# Mutating a minibinder against an SCP2 domain-containing protein

Target sequence: MGKWLSQEWIDDTKALGGDMPVRPGLGAKINYLVTDGPEGDAQYFWVVEDGRLSDAGLGELEGAELQMTMTYEDARSIQTGSLDANTAFMQGKLKVTGSDMSKLLQLLPITSSPEYRTLETKLAELTEF

Starting binder sequence: MSKKEEKEELEELYEELKERGRNFMKFIKELFEEAEEMVEKLLEGGNEELAEEIIRALIEAIRRFYQAFLRQVRRLMRFARRLEEEE

Computed backbone of the complex, before any changes:
């Protein structure tokens, strides 16, 4: 079981995300900023290519098209399933910005899929929050 | 909490809800404009299946945002009704 926001958590994320169905042409490079945590701010990134997670890591990815920003407590609540991401966005708790917002459209088929929901569930089960 | 503090809280919640509604509508308008352009290019390139997937996903995302917004409206309305009954 990997601590959330650790390298082990990143490794679990990559393993699960790499098994997603191939969706040619759908992808984005995404930075995540999690603020106000017990150890300060945390950053990680995802690289999605053809519907699958081709890379992920701690830190900031240069050239990312999207930025997701939320507080540690809000991010934890989303990851554990206790806060709906849609509700968090409407409450101003999940902020989405970026240099190419069309990439958000490319993510929608992926994040709306049952395979993505299964991934979220499996990752949460492997994660120590 | 005093009734004055509760009325101030209600006003703050209402202003927050209005701002989020405006931002949501602006965001959706921008996404729709991007989607029109992307879908047109995909259809011209013969990628009809991908164009359909994007449209369906966008519609579902809009529906989820709308339902979340309605839940917040209902919560606000119940709070306001309680304050009126206490007067």
């Amino acid at each position: 079981m990997g601590k959330w926001l650790s390298q082990e958590w990143i490794d679990d994320t990559k393993a699960l995300g790499g098994d997603m169905p191939v969706r040619p042409g759908l992808g984005a490079k995404i930075n995540y900023l999690v603020t106000d945590g017990p150890e300060g701010d945390a950053q990680y990134f995802w690289v999605v290519e053809d519907g699958r997670l081709s890379d992920a890591g701690l830190g900031e990815l240069e050239g990312a098209e999207l930025q997701m920003t939320m507080t540690y407590e809000d991010a934890r609540s989303i990851q554990t399933g206790s806060l709906d991401a849609n509700t968090a966005f409407m409450q101003g708790k999940l902020k989405v910005t970026g240099s190419d917002m069309s990439k958000l459209l490319q993510l929608l088929p992926i994040t709306s899929s049952p395979e993505y929901r299964t991934l979220e569930t499996k990752l949460a089960e492997l994660t120590e929050f | 909490m005093s009734k004055k503090e509760e009325k101030e809280e209600l006003e703050e919640l209402y202003e927050e809800l209005k701002e989020r509604g405006r931002n949501f509508m602006k965001f959706i308008k921008e996404l729709f404009e991007e989607a029109e352009e992307m879908v047109e290019k995909l259809l011209e390139g013969g990628n009809e299946e991908l164009a359909e997937e994007i449209i369906r996903a966008l519609i579902e995302a809009i529906r989820r945002f709308y339902q979340a917004f309605l839940r917040q409206v209902r919560r606000l309305m119940r709070f306001a009704r309680r304050l009126e009954e206490e007067e």

The target is an SCP2 domain-containing protein from Acidimicrobiaceae, or possibly one domain of it. The site is mostly helical: one stretch carries target N86, T87, F89, M90 and Q91, another runs from M101 through L105 to P109, and a loop adds R23, P24 and L26. An 87-residue minibinder meets this surface with two helices.

None of these binders has been made or tested, and both the structures and the binding effects are predictions. Each trial makes one mutation in the baseline, the best design so far, and is compared with it.

## Trial 1: L31F

What happens when a leucine in binder helix 1 becomes a larger, aromatic phenylalanine?

Prediction: L31F is expected to reduce affinity and is dropped. The leucine rests against target L105, whereas the mutant cannot be placed reliably on the target. The rigid ring may not fit where the branched leucine does.

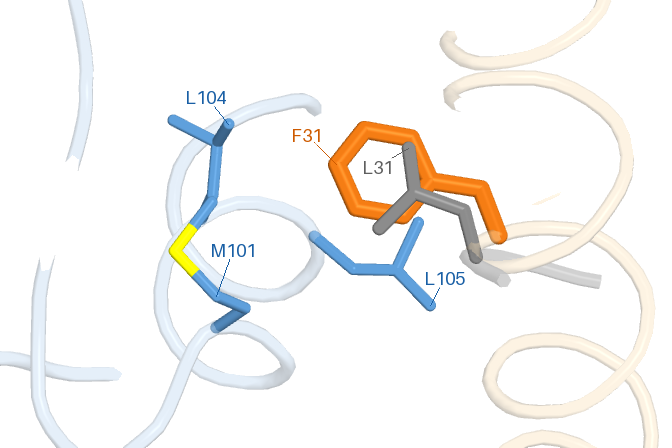
L31F with the old side chain in gray, the new one in orange, and target M101, L104 and L105 in blue. Only one of the repeated predictions is pictured each time, with dashes for its possible hydrogen bonds; a bond that most other predictions lack is treated as absent in the text.

## Trial 2: R20H

How does histidine compare with arginine at position 20 of helix 1?

Prediction: R20H is predicted to weaken binding, so arginine stays. It lies against target M90 and Q91 and hydrogen-bonds to the Q91 backbone. With histidine, the binder's placement becomes uncertain, perhaps because a short ring cannot reach as far.

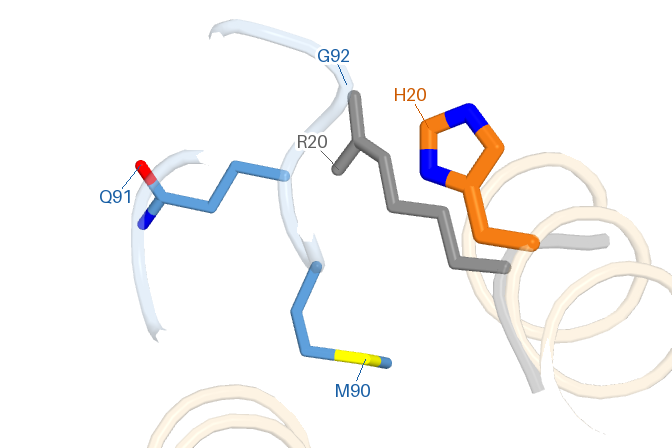
R20H beside target M90, Q91 and G92.

## Trial 3: E53Y

What follows from exchanging a helix 2 glutamate for tyrosine?

Prediction: E53Y is predicted to destabilize the complex and is set aside. The glutamate forms a salt bridge with target R23, and no dependable arrangement emerges for the mutant. Neutral tyrosine cannot supply that charge pairing, which plausibly explains the loss.

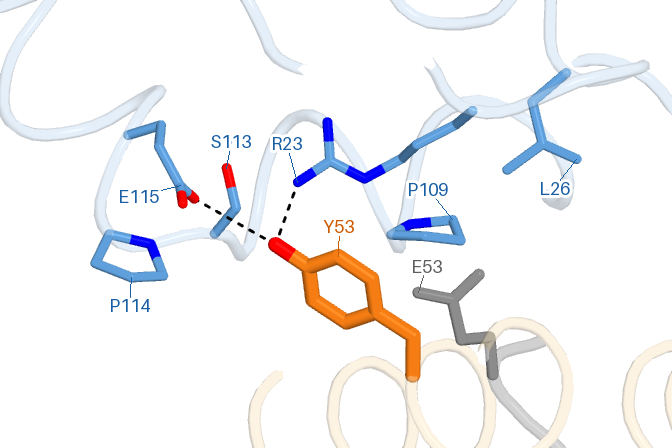
E53Y among target residues including R23, L26 and P109.

## Trial 4: R64W

And if an arginine in helix 2 becomes tryptophan?

Prediction: Affinity is expected to fall with R64W, and the baseline stands. The arginine only grazes target N86 and S112, yet the mutant has no well-defined position on the target. Such light contacts explain little, though added bulk or lost charge could matter.

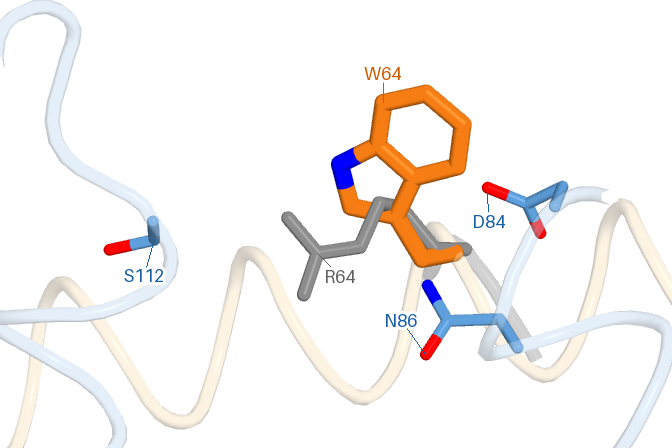
R64W near target D84, N86 and S112.

## Trial 5: L50V

What does shortening a helix 2 leucine to valine do?

Prediction: L50V is predicted to weaken binding and is not kept. The leucine meets L26 in the target loop, while the valine design yields no trustworthy contacts to compare. Being one carbon smaller, valine may fall short of the loop.

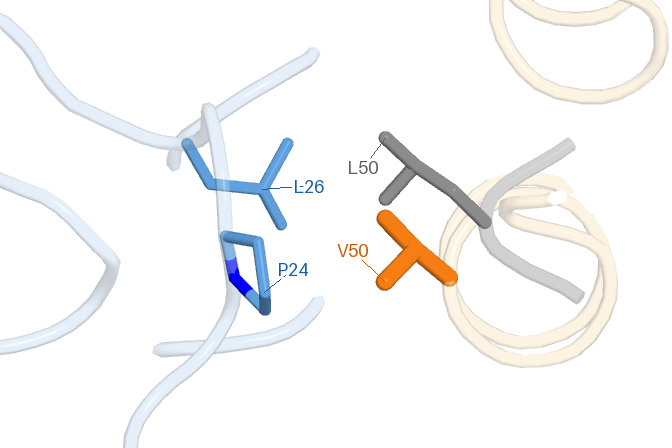
L50V with target P24 and L26.

## Trial 6: E34Y

How does tyrosine fare in place of a glutamate in helix 1?

Prediction: A less stable complex is predicted for E34Y, so the starting design remains the baseline. The glutamate just brushes target S102 and L105, and with tyrosine the binding arrangement is unresolved. The contacts leave the cause open.

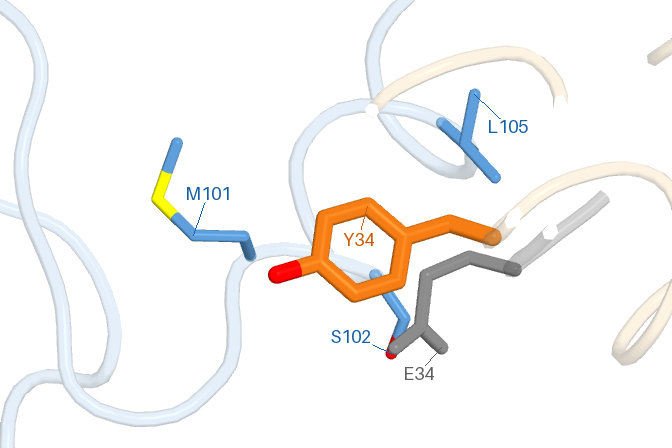
E34Y alongside target M101, S102 and L105.

## Trial 7: F65M

What if a phenylalanine in helix 2 gives way to a flexible methionine?

Prediction: F65M is predicted to strengthen binding greatly and becomes the baseline. The phenylalanine touches target N86 and F89; methionine keeps those partners and also reaches target M90. An unbranched hydrophobic chain may follow this surface better than a flat ring. The gain comes even though binder E34 now sits near target D100, another negative charge.

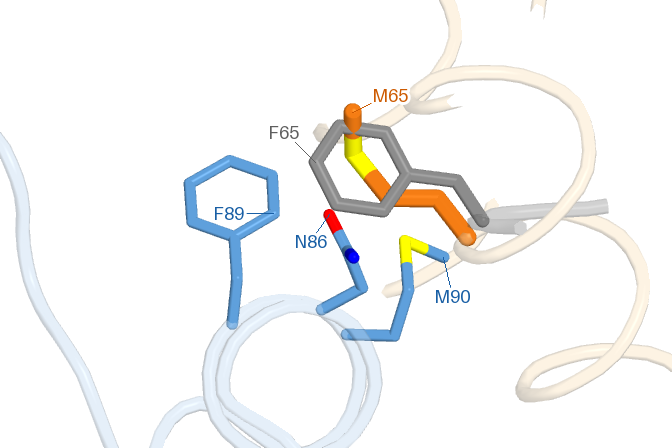
F65M with target N86, F89 and M90.

## Trial 8: F27I

With M65 in place, how does isoleucine compare with a phenylalanine in helix 1?

Prediction: F27I is expected to reduce affinity, so phenylalanine is retained. Its ring spans target F89, M101 and L104, whereas isoleucine reaches only F89. The larger side chain probably fills the space between the target's helical stretches better.

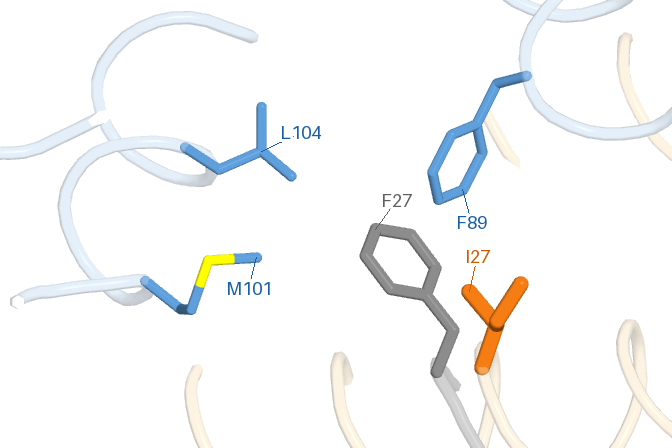
F27I beside target F89, M101 and L104.

## Trial 9: E44K

What comes of reversing a charge in helix 1, from glutamate to lysine?

Prediction: E44K leaves predicted binding about the same and is not adopted. Neither side chain has a lasting contact with the target, which may be why either charge is tolerated. Elsewhere, binder F27 loses touch with target M101, and binder E34 is no longer near target D100.

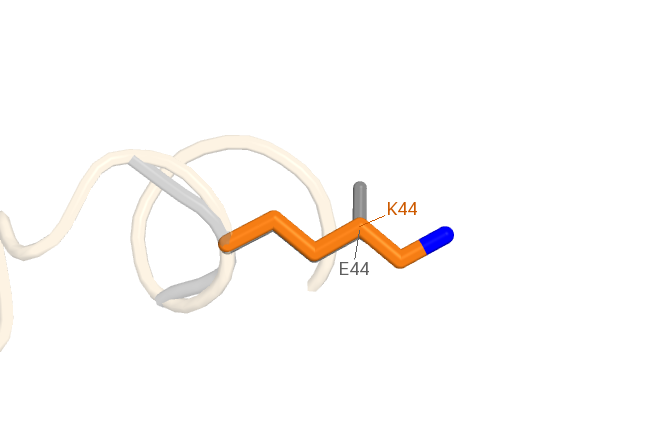
E44K, with no target residue close enough to draw.

## Trial 10: M77E

What happens when a hydrophobic methionine in helix 2 becomes a charged glutamate?

Prediction: M77E is predicted to destabilize the complex and is discarded. Neither residue steadily engages the target, so contacts do not account for the result. An effect on the binder's own fold is one possibility.

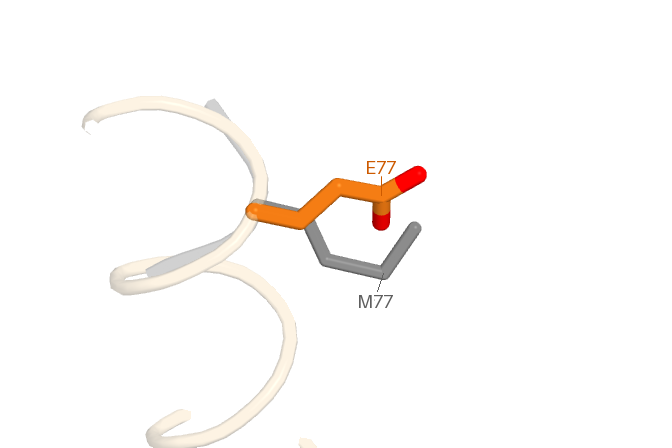
M77E, without any target residue near enough to show.

## Trial 11: L50F

Back at position 50 of helix 2, what does phenylalanine do in place of leucine?

Prediction: Much weaker binding is predicted for L50F, and leucine stays. The side chain trades its contact with target L26 for target R23 and P24, suggesting that the ring cannot sit where leucine does. Binder E34 also parts from target D100, but any relief of repulsion is evidently not enough to compensate.

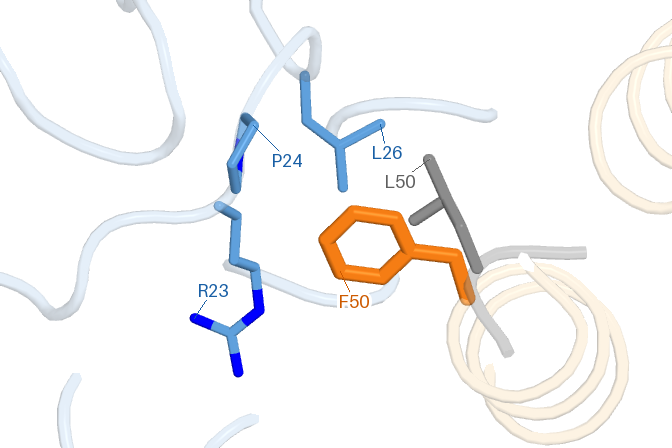
L50F with target R23, P24 and L26.

## Trial 12: A68K

How does the design respond when a small alanine in helix 2 becomes lysine?

Prediction: A68K is expected to reduce affinity sharply and is rejected. In the baseline, alanine nestles against target T87 and M90; with lysine, no convincing bound arrangement appears. The helix probably lies too close to the target here to admit a long, charged chain.

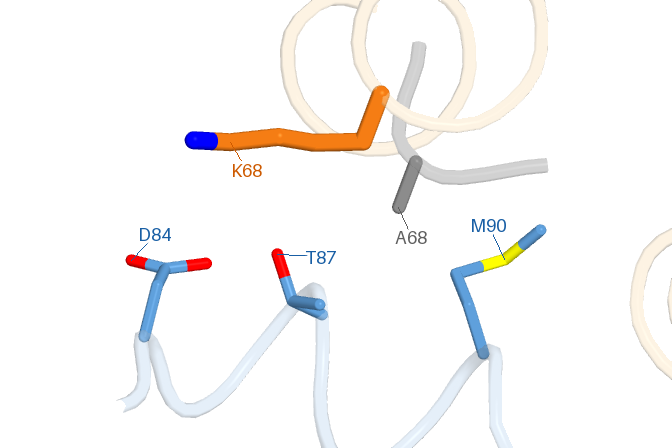
A68K near target D84, T87 and M90.

## Trial 13: I54L

What is the effect of moving a side-chain branch in helix 2, turning isoleucine into leucine?

Prediction: Expected affinity hardly changes with I54L, so the baseline holds. Isoleucine skims target L26, L105 and P109, while leucine settles more fully against L105 and P109. Binder L50 also gains target R23, and binder E34 moves away from target D100. Fuller contact, then, need not mean stronger predicted binding.

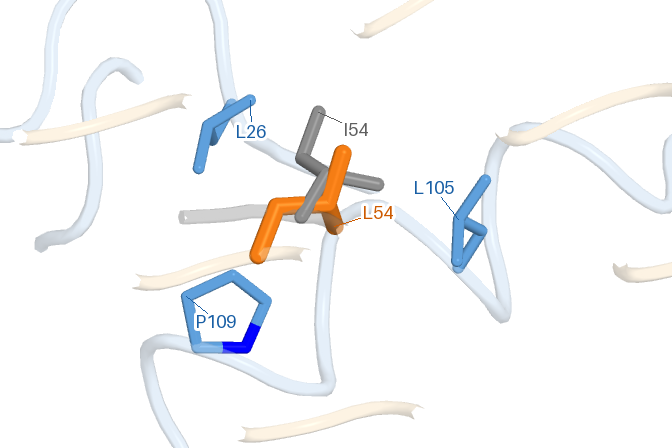
I54L among target L26, L105 and P109.

## Trial 14: F69Y

What does a hydroxyl group do when added to a phenylalanine in helix 2?

Prediction: The complex is predicted to be about as stable with F69Y, which is not carried forward. Both rings lean on target M90. The shared aromatic surface appears to provide the contact, with the hydroxyl making little difference.

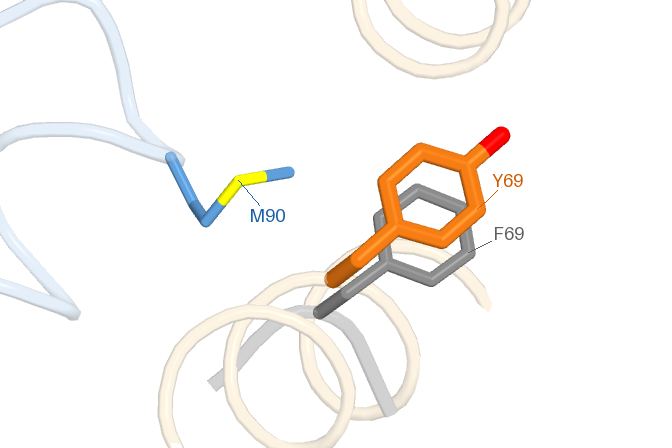
F69Y next to target M90.

## Trial 15: L58M

How does methionine compare with leucine at position 58 of helix 2?

Prediction: L58M has little effect on predicted binding, and leucine is kept. Leucine contacts target L105 and L108, while methionine retains only L105, and binder F27 loses target M101. Another hydrophobic chain of similar size seems to serve about equally well despite these losses.

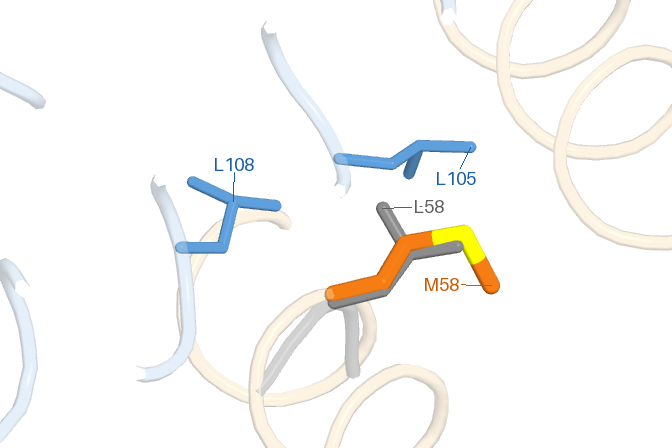
L58M with target L105 and L108.

## Trial 16: L50I

What about isoleucine for the leucine at position 50 of helix 2?

Prediction: L50I is expected to leave affinity roughly level, so the baseline is unchanged. Isoleucine preserves the contact with target L26 and adds P24. Binder E53 also comes to lie against target R23, and binder E34 separates from target D100. Taken with valine and phenylalanine, this suggests that the loop suits an aliphatic side chain of leucine's size.

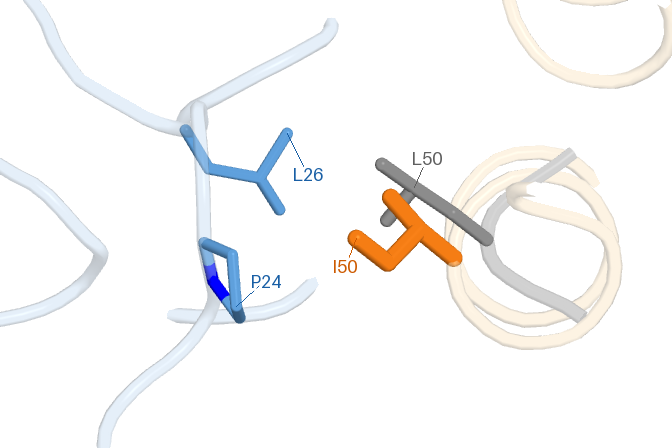
L50I beside target P24 and L26.

## Trial 17: L58H

And if the leucine at position 58 of helix 2 becomes histidine?

Prediction: L58H is predicted to destabilize the complex severely and is dropped. Histidine keeps target L105 and loses L108, while binder F27 loses target M101 and binder E34 leaves target D100. Methionine gives up the same hydrophobic contacts at little cost, so the likelier problem is a polar, rigid ring on a nonpolar surface.

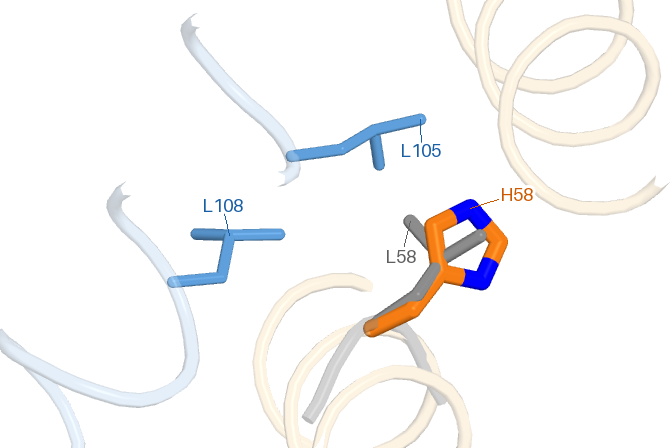
L58H alongside target L105 and L108.

## Trial 18: R20M

What happens when the arginine at position 20 of helix 1 becomes methionine?

Prediction: R20M is expected to enhance affinity greatly, and it joins F65M in the baseline. Before the mutation, arginine touches target Q91 and hydrogen-bonds to its backbone. Methionine gives up that bond but lies against both target M90 and Q91. Nearby, binder N23 gains contact with target M90 and hydrogen bonds to the backbone of target F89 and M90. Meanwhile, binder F27 loses target M101 and L104, and binder M65 loses target N86.

A long, flexible, nonpolar chain may let the helix reseat around target M90 in a way that neither charged arginine nor shorter histidine allows.

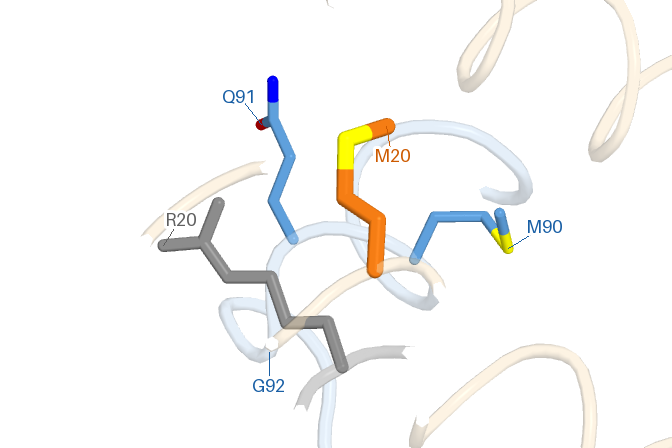
R20M with target M90, Q91 and G92.

## Trial 19: A35N

How does asparagine fare in place of an alanine in helix 1?

Prediction: A35N is predicted to weaken binding substantially, so alanine stays. Both residues touch target L105, but in the mutant binder E34 loses target S102 and binder M38 loses target Q106. The larger, polar amide probably suits the leucine poorly and may push this part of the helix away.

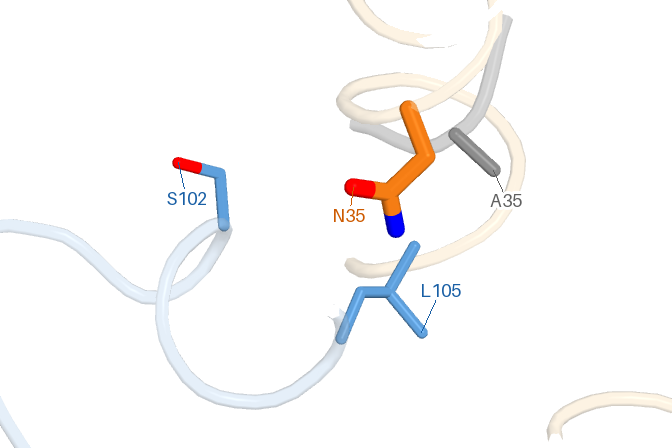
A35N near target S102 and L105.

## The design with R20M and F65M

The best design overall carries R20M and F65M. It is predicted to bind far more strongly than the starting design, and its interface is modelled with confidence.

Final binder sequence: MSKKEEKEELEELYEELKEMGRNFMKFIKELFEEAEEMVEKLLEGGNEELAEEIIRALIEAIRRMYQAFLRQVRRLMRFARRLEEEE

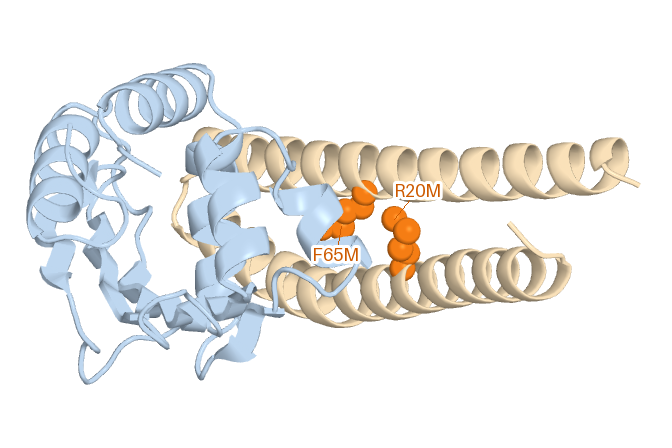
The whole final complex, with the target in pale blue, the binder in pale orange, and the R20M and F65M side chains as orange spheres.

## What this target wants from a binder

Around target F89 and M90, the predictions favor flexible hydrophobic side chains, specifically methionines at binder positions 20 and 65. Aromatic binder residues F24, F27 and F69 complete this patch, with tyrosine tolerated at 69. Along target L104, L105, L108 and P109, the modelled interface rests on nonpolar binder residues L31, A35, M38, A57, L58 and A61, with methionine acceptable at 58. Against target L26, leucine or isoleucine is favored at binder position 50.

Polar contacts accompany this packing. Binder N23 hydrogen-bonds to the target backbone and binder R71 to target T87, while binder E53 and R64 form salt bridges with target R23 and D84, respectively.

The predictions argue against larger polar or charged replacements for binder alanines 35 and 68, histidine at 20 or 58, isoleucine at 27, and valine or phenylalanine at 50. They also disfavor the aromatic replacements tried at binder positions 31, 34, 53 and 64, as well as glutamate at 77, away from the interface.